# Mutating a minibinder against a polyketide cyclase from Sulfuriferula

Target: MDWSHIIIPEIPVAAILQHCTLANLPRLCTDVYHVEDIVADGSTARTECLWGVFELECRPIRNGIRYALTSCPNAFQWTVTSRHGETVVHGSINQMTPDPEFAESIAEFLQNFHSGLRQQAHRNDNPPSEP

Starting binder: SKEEEFDKIFEEFKKEIEKLAEEYIKKYGVEPAKSAFGNFLFEAENPDPEFSEEELKNKLENIFEQAGKIDEELLDKMKKAVIEFFKELEKLYQ

The predicted pose of the binder on its target:
């Protein structure tokens, strides 16, 4: 099962790589409470989120970034990709017909991430004044 | 550019998988599998550095298992499409 949210105008891939990190994830999504034990290359960590505690991965993909709850039995992952004038937040789980309450919690998580990402992109378009 | 060539190779792969997935879903009435095939294609369009032919074949097997309708002929055709996709990618990046 999957979900998508679209952002227009496109966020540059360089900005996605800069801001869609494990360290910044709690700022991007209010349903991520804490990220700890981030390895030196920033690729893996441990997170506390609305569903509990999980191993977390963030890695570059062809047009952006992928986050994954690598210890999640439902294989929840989401991506931020930019192509053809738009940015897509796409989430998926490995279940075809998940429990409706769980599916709603995934939708909430992705909406909150999408909102935080839009706010980050807005700040990038309106940087602080130069000193 | 290599990005444009990747897109052409991926679109041919996508068309083949969508055709076979439509046949599978229509034959067995497993409409929820549509999203699983969509996710499969999204991952193939946006590969990470550890992206592999074996991983995609395993994902196809899992989709068929989860849908509960085993069709070895359609699964084999989809696996052949994965093989062709990686063959074309090897030509692009050699």
């Amino acid at each position: 099962m999957d979900w998508s949210h679209i952002i227009i105008p496109e966020i540059p891939v360089a900005a996605i790589l800069q801001h869609c990190t494990l360290a910044n994830l709690p700022r991007l999504c209010t349903d991520v409470y804490h990220v700890e034990d981030i390895v030196a290359d920033g690729s893996t960590a441990r997170t506390e989120c609305l569903w509990g505690v999980f191993e977390l991965e963030c890695r570059p993909i062809r047009n952006g970034i992928r986050y994954a709850l690598t210890s999640c039995p439902n294989a929840f992952q989401w991506t931020v990709t930019s192509r053809h004038g738009e940015t897509v937040v796409h989430g998926s789980i490995n279940q075809m017909t998940p429990d409706p309450e769980f599916a709603e919690s995934i939708a909430e998580f992705l909406q909150n991430f999408h909102s935080g990402l839009r706010q980050q992109a807005h700040r990038n378009d309106n940087p602080p004044s130069e000193p | 550019s290599k990005e444009e060539e990747f897109d052409k190779i991926f679109e041919e792969f996508k068309k083949e998988i969508e055709k076979l997935a439509e046949e599978y879903i229509k034959k067995y009435g497993v409409e929820p599998a549509k999203s699983a095939f969509g996710n499969f294609l999204f991952e193939a369009e946006n590969p990470d550095p550890e992206f592999s032919e074996e991983e995609l074949k395993n994902k196809l097997e899992n989709i068929f298992e989860q849908a509960g309708k085993i069709d070895e002929e359609l699964l084999d055709k989809m696996k052949k499409a994965v093989i062709e996709f990686f063959k074309e990618l090897e030509k692009l990046y050699q």

None of these binders has been made or assayed, so every structure and effect on binding is a prediction.

## Trial 1: Glu43Ile

Glu43, on the binder's second helix, hydrogen-bonds to the target's Gln77. With isoleucine in its place, predicted affinity falls. The new side chain only grazes the target's Arg66 and Gln77, probably because a hydrocarbon has little to offer these polar groups. The starting design remains the running best.

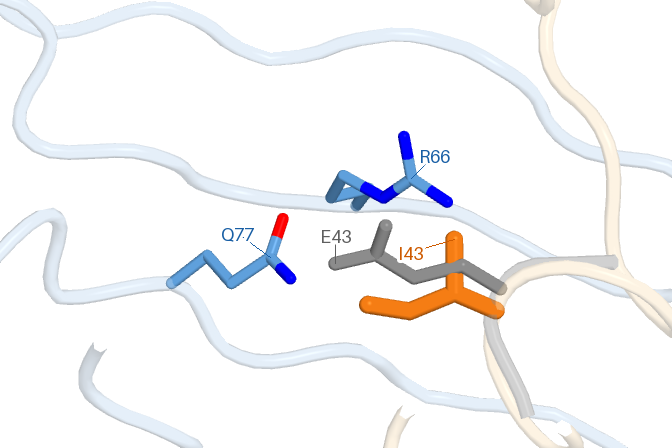
Glu43Ile near the target's Arg66 and Gln77, with the old side chain gray, the new one orange and target residues blue. Dashes in these pictures mark polar contacts in a single prediction; a bond that most other predictions lack is treated as absent in the text.

## Trial 2: Glu50Arg

The binder's loop residue Glu50 rests against the target's Arg59 and forms a salt bridge with it. Reversing the charge gives a poorer predicted binder. Arg50 pairs with the target's Glu57 but lies near the positive Arg59 and Arg66, and the binder's Asp48 loses its hold on Arg59. Repulsion likely outweighs the new pairing.

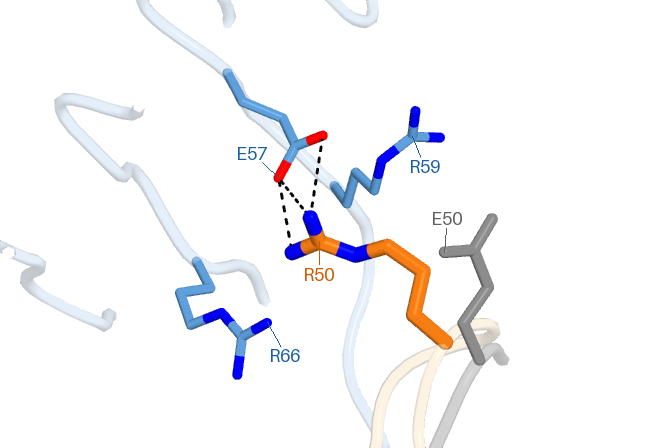
Glu50Arg with the target's Glu57, Arg59 and Arg66.

## Trial 3: Ala33Glu

Ala33, in the binder's second helix, sits against the target's Met96. Glutamate here is expected to reduce affinity sharply. The model cannot place the binder reliably, so the new contacts are unknown, but a longer, charged side chain plausibly disrupts the close fit around the methionine.

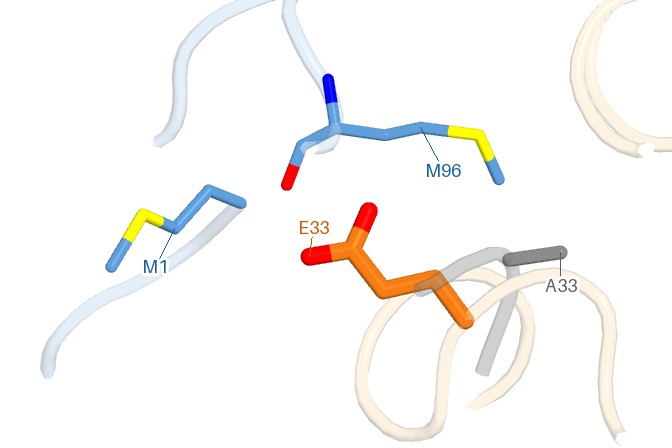
Ala33Glu with the target's Met1 and Met96.

## Trial 4: Ala67Ile

The target's Met96 also touches Ala67, on the binder's third helix. The isoleucine variant is less likely to bind, by the model. Ile67 still meets Met96, but the binder's Ala33 loses contact with that residue and its Gln66 no longer bonds to the methionine's backbone. The extra bulk seems to displace useful neighbors.

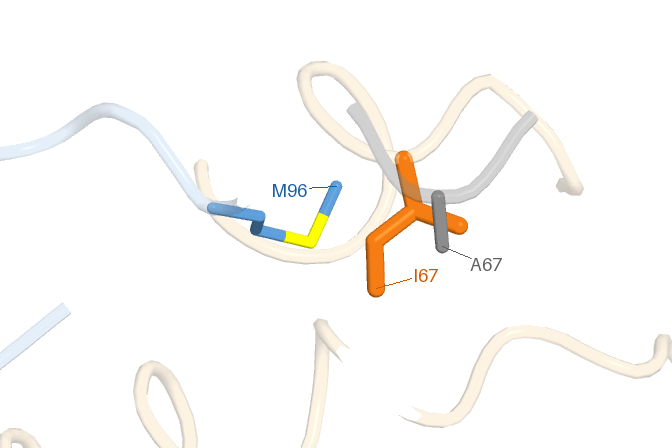
Ala67Ile beside the target's Met96.

## Trial 5: Phe6Ala

Phe6, on the binder's first helix, lies against the target's Arg62. Trimming it to alanine is predicted to be harmful. Ala6 hardly reaches the arginine, and the binder's Glu45 loses its backbone hydrogen bond to it. A methyl group probably offers Arg62 too little in exchange for the ring.

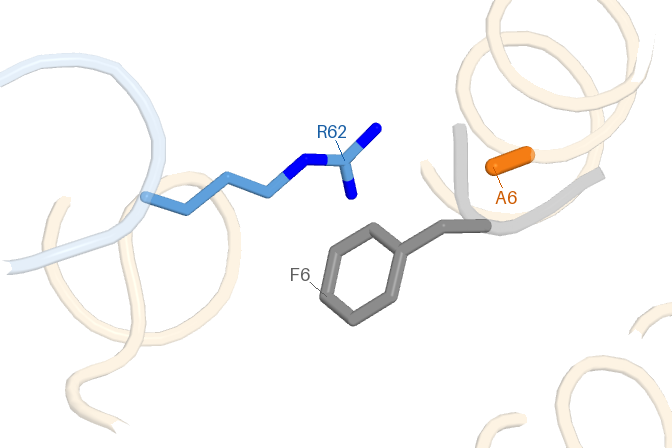
Phe6Ala beside the target's Arg62.

## Trial 6: Phe42Tyr

From the binder's second helix, Phe42 contacts the target's strand residues Thr79 and His90. Adding a hydroxyl leaves predicted affinity about the same. Tyr42 keeps both contacts and hydrogen-bonds to the target's Thr79 and Thr81, while the binder's Asn39 loses a backbone bond to the target's Met1. The new bonds may only repay the cost of stripping water from the hydroxyl. Phenylalanine stays.

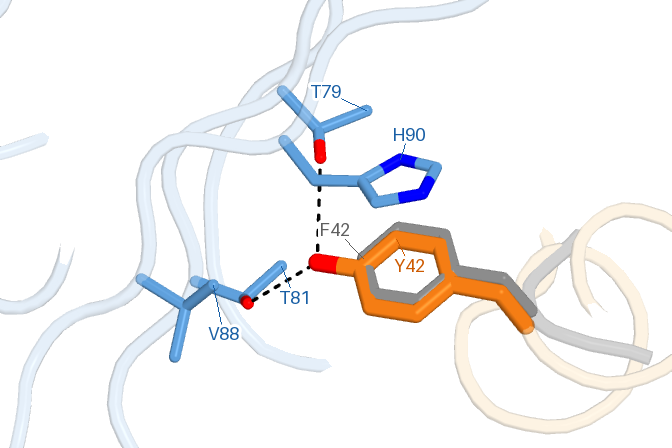
Phe42Tyr with the target's Thr79, Thr81, Val88 and His90.

## Trial 7: Asn39Ser

Asn39, also on the binder's second helix, hydrogen-bonds to the backbone of the target's Met1 and touches its Asp2 and Ser92. Serine makes a better predicted binder. Ser39 gives up those interactions for a hydrogen bond to Asp2, and the binder's Phe42 loses contact with the target's Thr79. A short hydroxyl donor may suit the aspartate better than the bulkier amide did. Asn39Ser becomes the running best.

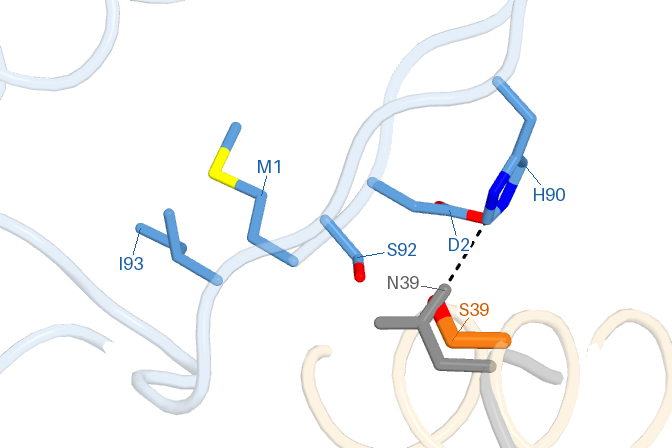
Asn39Ser with the target's Met1, Asp2, His90, Ser92 and Ile93.

## Trial 8: Phe42His

In the running best, the binder's Phe42 leans on the target's His90. Predicted affinity rises when it becomes histidine. His42 retains that contact and adds a hydrogen bond to the target's Thr79, although the binder's Ala36 slips away from the target's Met96. A compact polar ring seems well matched to this threonine and histidine surface. The running best is now Asn39Ser/Phe42His.

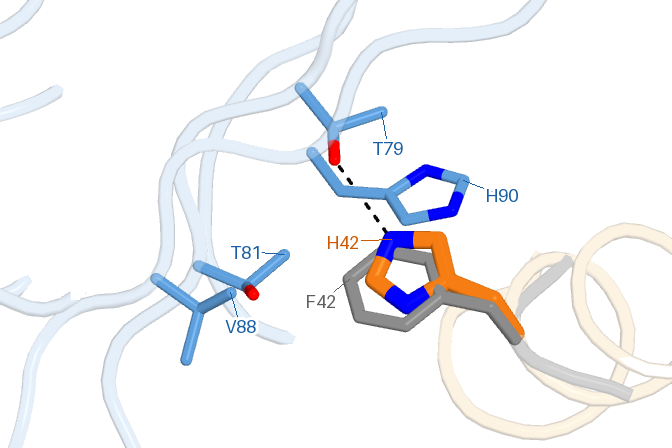
Phe42His with the target's Thr79, Thr81, Val88 and His90.

## Trial 9: His42Tyr

Tyrosine now replaces the binder's His42, which bonds to the target's Thr79 and touches its His90. The mutation is expected to reduce affinity. Tyr42 keeps both interactions and adds a bond to the target's Thr81, so the contacts do not explain the drop. Since tyrosine earlier only matched phenylalanine, histidine's smaller size may be what matters.

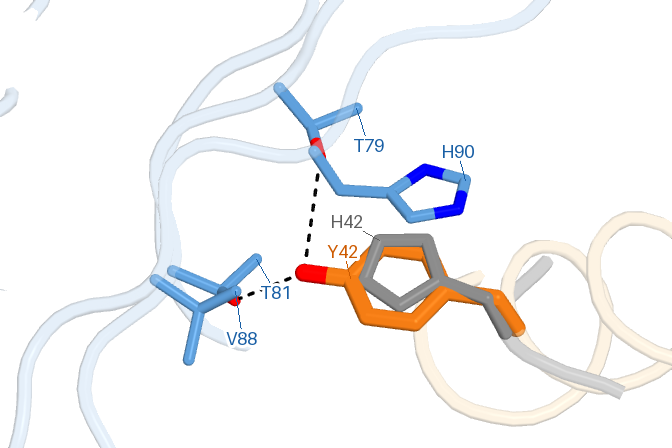
His42Tyr with the target's Thr79, Thr81, Val88 and His90.

## Trial 10: Ala67Glu

The binder's Ala67, next to the target's Met96, changes to glutamate. The result is a poorer predicted binder, even though Glu67 still touches Met96 and the binder's Ala36 regains contact with it. With both isoleucine and glutamate faring worse, the position probably favors a small residue, and a charge beside methionine may add a further cost.

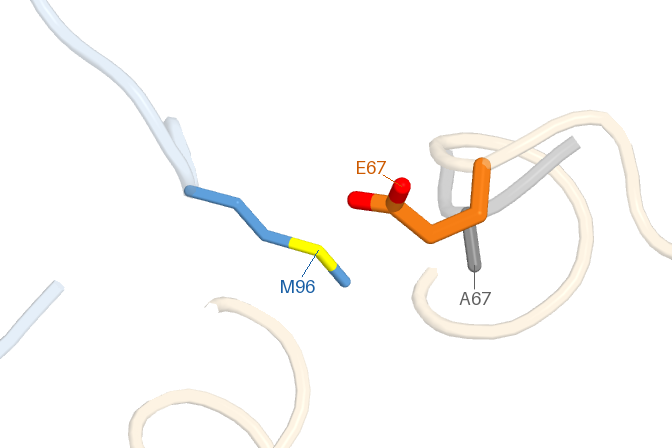
Ala67Glu beside the target's Met96.

## Trial 11: Ser35Trp

Ser35, on the binder's second helix, hydrogen-bonds to both the backbone and side chain of the target's Asp2. With tryptophan, the design is far less likely to bind, by the model. Trp35 lies against the target's Met1 without either bond, and the binder's Ile63 parts from the target's Met96. The large ring apparently removes a polar anchor and disturbs packing beyond it.

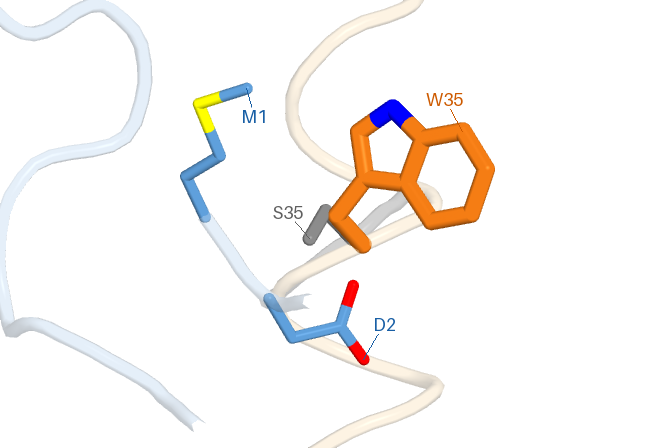
Ser35Trp with the target's Met1 and Asp2.

## Trial 12: Phe6Asp

Aspartate replaces the binder's Phe6, whose ring flanks the target's Arg62. The swap is predicted to be harmless, though no improvement. Asp6 forms a salt bridge with Arg62, while the binder's Asp7 loses its own and Glu45 loses its backbone bond there. It seems that either a ring or an acid can engage this arginine, where alanine could not. The running best keeps Phe6.

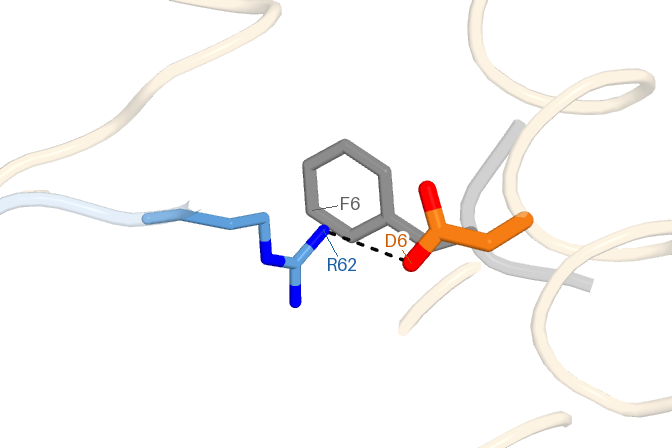
Phe6Asp beside the target's Arg62.

## Trial 13: Glu3Ile

Near the start of the binder's first helix, Glu3 forms salt bridges with the target's Arg62 and Arg83. Predicted affinity falls with isoleucine. Ile3 only brushes Arg62, and the binder's Glu43 and Glu45 lose hydrogen bonds to the target. Removing a negative charge from this positive patch is the likely cause.

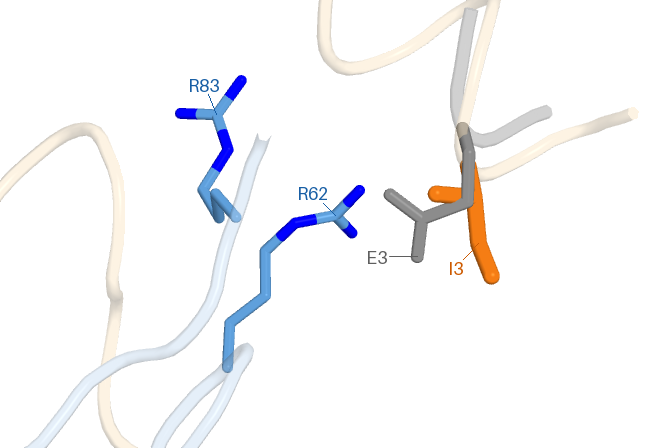
Glu3Ile with the target's Arg62 and Arg83.

## Trial 14: Pro47Trp

The binder's loop residue Pro47 nestles against the target's Arg62, and their backbones share a hydrogen bond. Tryptophan is predicted to be harmful. Trp47 makes little contact with Arg62, the backbone bond shifts to the binder's Asn46, and its Asp7 and Glu45 lose their links to that arginine. Proline's rigid ring may hold the loop in a shape that fits here.

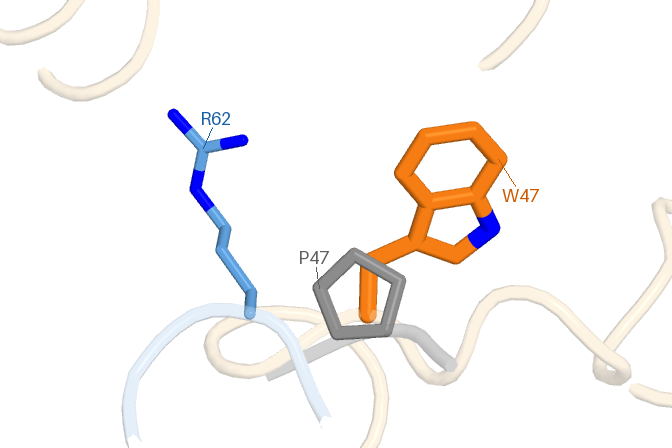
Pro47Trp beside the target's Arg62.

## Trial 15: Asp7Ala

Asp7, on the binder's first helix, pairs with the target's Arg62 and Arg83. Changing it to alanine is expected to reduce affinity. Ala7 has no lasting contact with the target, and the binder's Glu45 loses its backbone bond to Arg62. As at position 3, the arginines appear to need an acidic partner.

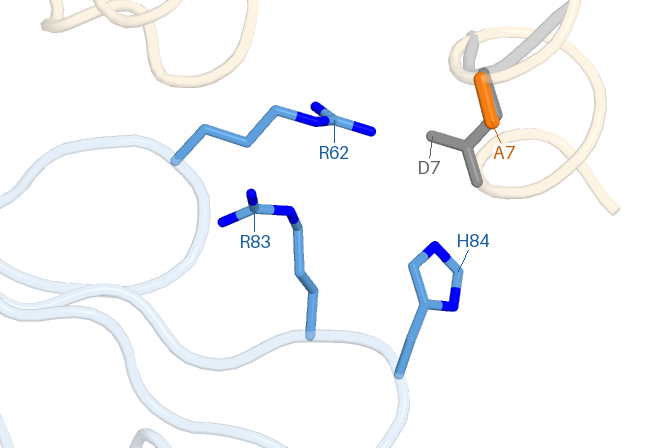
Asp7Ala with the target's Arg62, Arg83 and His84.

## Trial 16: Pro47Phe

Phenylalanine takes the place of the binder's Pro47, the backbone partner of the target's Arg62. This variant is less likely to bind, by the model. Phe47 finds the target's Ile61 and Arg66, and the binder's Tyr93 gains a bond to Arg62, but the loop's backbone bonding shifts just as it did with tryptophan. New packing seemingly cannot make up for the shape proline provides.

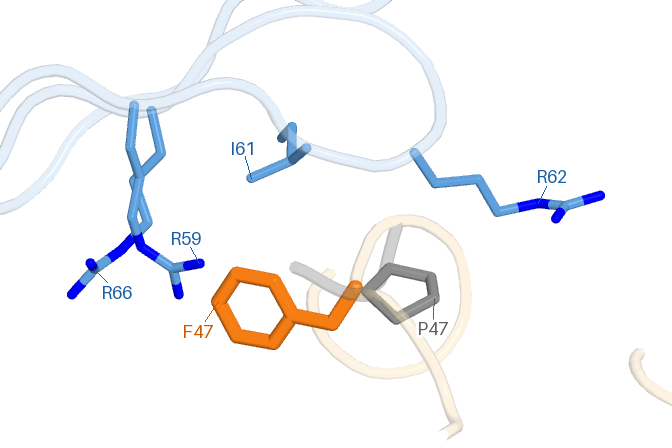
Pro47Phe with the target's Arg59, Ile61, Arg62 and Arg66.

## Trial 17: Asn46His

In the running best, the binder's loop residue Asn46 hydrogen-bonds to the target's Asn63 and touches its Thr81. Histidine is expected to enhance affinity. His46 keeps both interactions, settles against the target's Ile61 and Asn63, and bonds to the backbone of its Arg62. The flat, polar ring probably helps by packing and hydrogen-bonding at once. Asn39Ser/Phe42His/Asn46His becomes the running best.

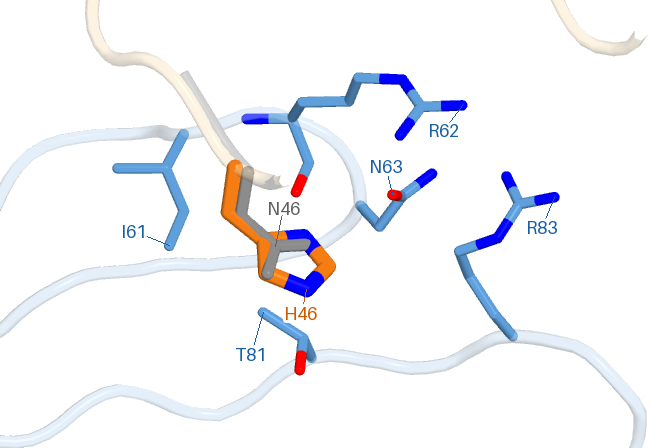
Asn46His with the target's Ile61, Arg62, Asn63, Thr81 and Arg83.

## Trial 18: His46Gln

The binder's His46, bonded to the target's Asn63 and Arg62 backbone, changes to glutamine. Predicted affinity falls steeply. Gln46 still touches the target's Ile61 and Thr81 but makes neither hydrogen bond. Asparagine, a shorter amide, did bond to Asn63, which suggests that the exact placement of the polar atoms is critical.

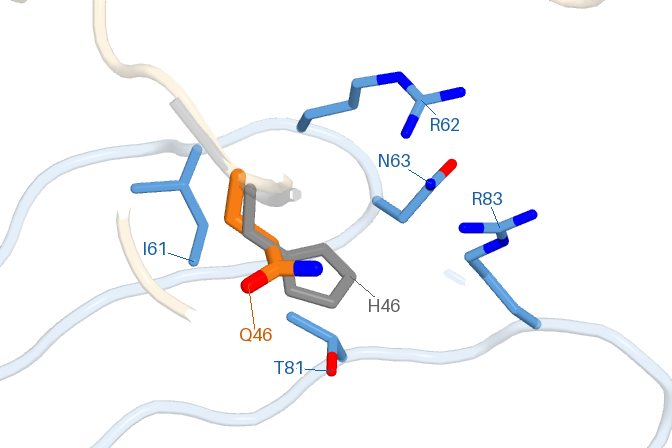
His46Gln with the target's Ile61, Arg62, Asn63, Thr81 and Arg83.

## Trial 19: Glu43Asp

The binder's Glu43 now makes only faint contact with the target's Arg66 and Gln77. Shortening it to aspartate leaves predicted affinity essentially unchanged. Asp43 forms a salt bridge with Arg66 and a hydrogen bond to Gln77, yet these bring no clear gain, perhaps because water competes for them. Either acid seems acceptable where isoleucine was not, and Glu43 stays.

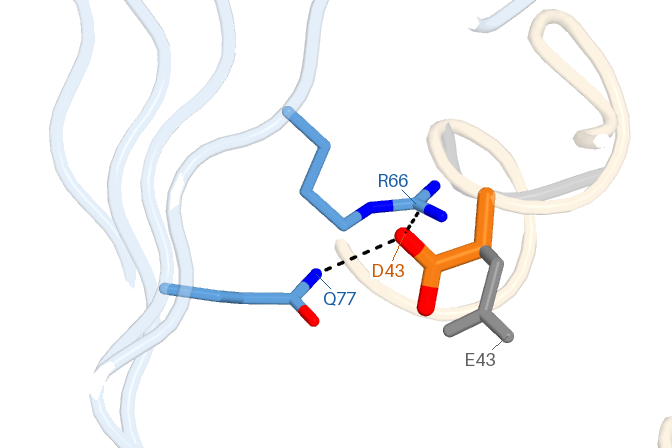
Glu43Asp with the target's Arg66 and Gln77.

## The final design

The best design overall carries Asn39Ser/Phe42His/Asn46His. It is a far better predicted binder than the starting design, and its interface is modelled with confidence.

Final binder: SKEEEFDKIFEEFKKEIEKLAEEYIKKYGVEPAKSAFGSFLHEAEHPDPEFSEEELKNKLENIFEQAGKIDEELLDKMKKAVIEFFKELEKLYQ

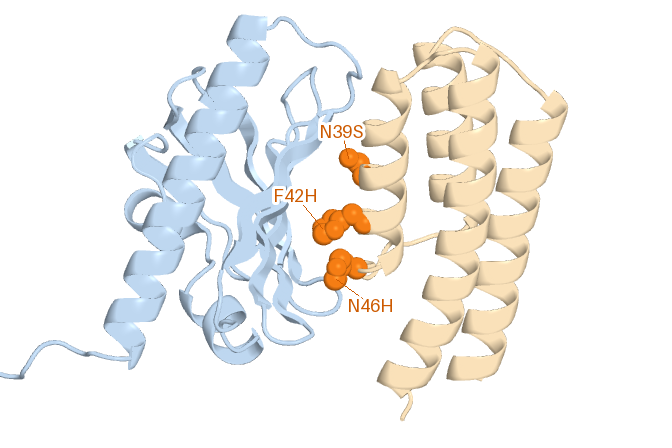
The final complex, with the target pale blue, the binder pale orange and the side chains that differ from the start as orange spheres.

## What this target wants from a binder

The predictions favor acids facing the target's arginines. The binder's Glu3 and Asp7 serve the Arg62 and Arg83 patch, Asp48 pairs with Arg59 and Arg66, and glutamate is preferred to arginine at position 50. Position 6 accepts phenylalanine or aspartate, and position 43 either acid. Proline at 47 keeps the loop's backbone against the target's Arg62.

Histidine is favored at binder position 42, by the target's Thr79 and His90, and at 46, by its Ile61, Arg62 and Asn63. Near the target's Asp2, serine is preferred at 35 and 39, although Ser39 has no steady contact in the final model. Around the target's Met96, the binder's Ala33 and Ala67 are best left small, alongside the untested Ala36, Ile63 and Gln66.

The predictions argue most strongly against glutamate at 33, tryptophan at 35 and glutamine at 46. They also disfavor removing the acids, trimming Phe6 to alanine, enlarging Ala67 and replacing Pro47 with an aromatic residue. Extra hydrogen bonds alone, as with Tyr42 and Asp43, do not guarantee higher predicted affinity.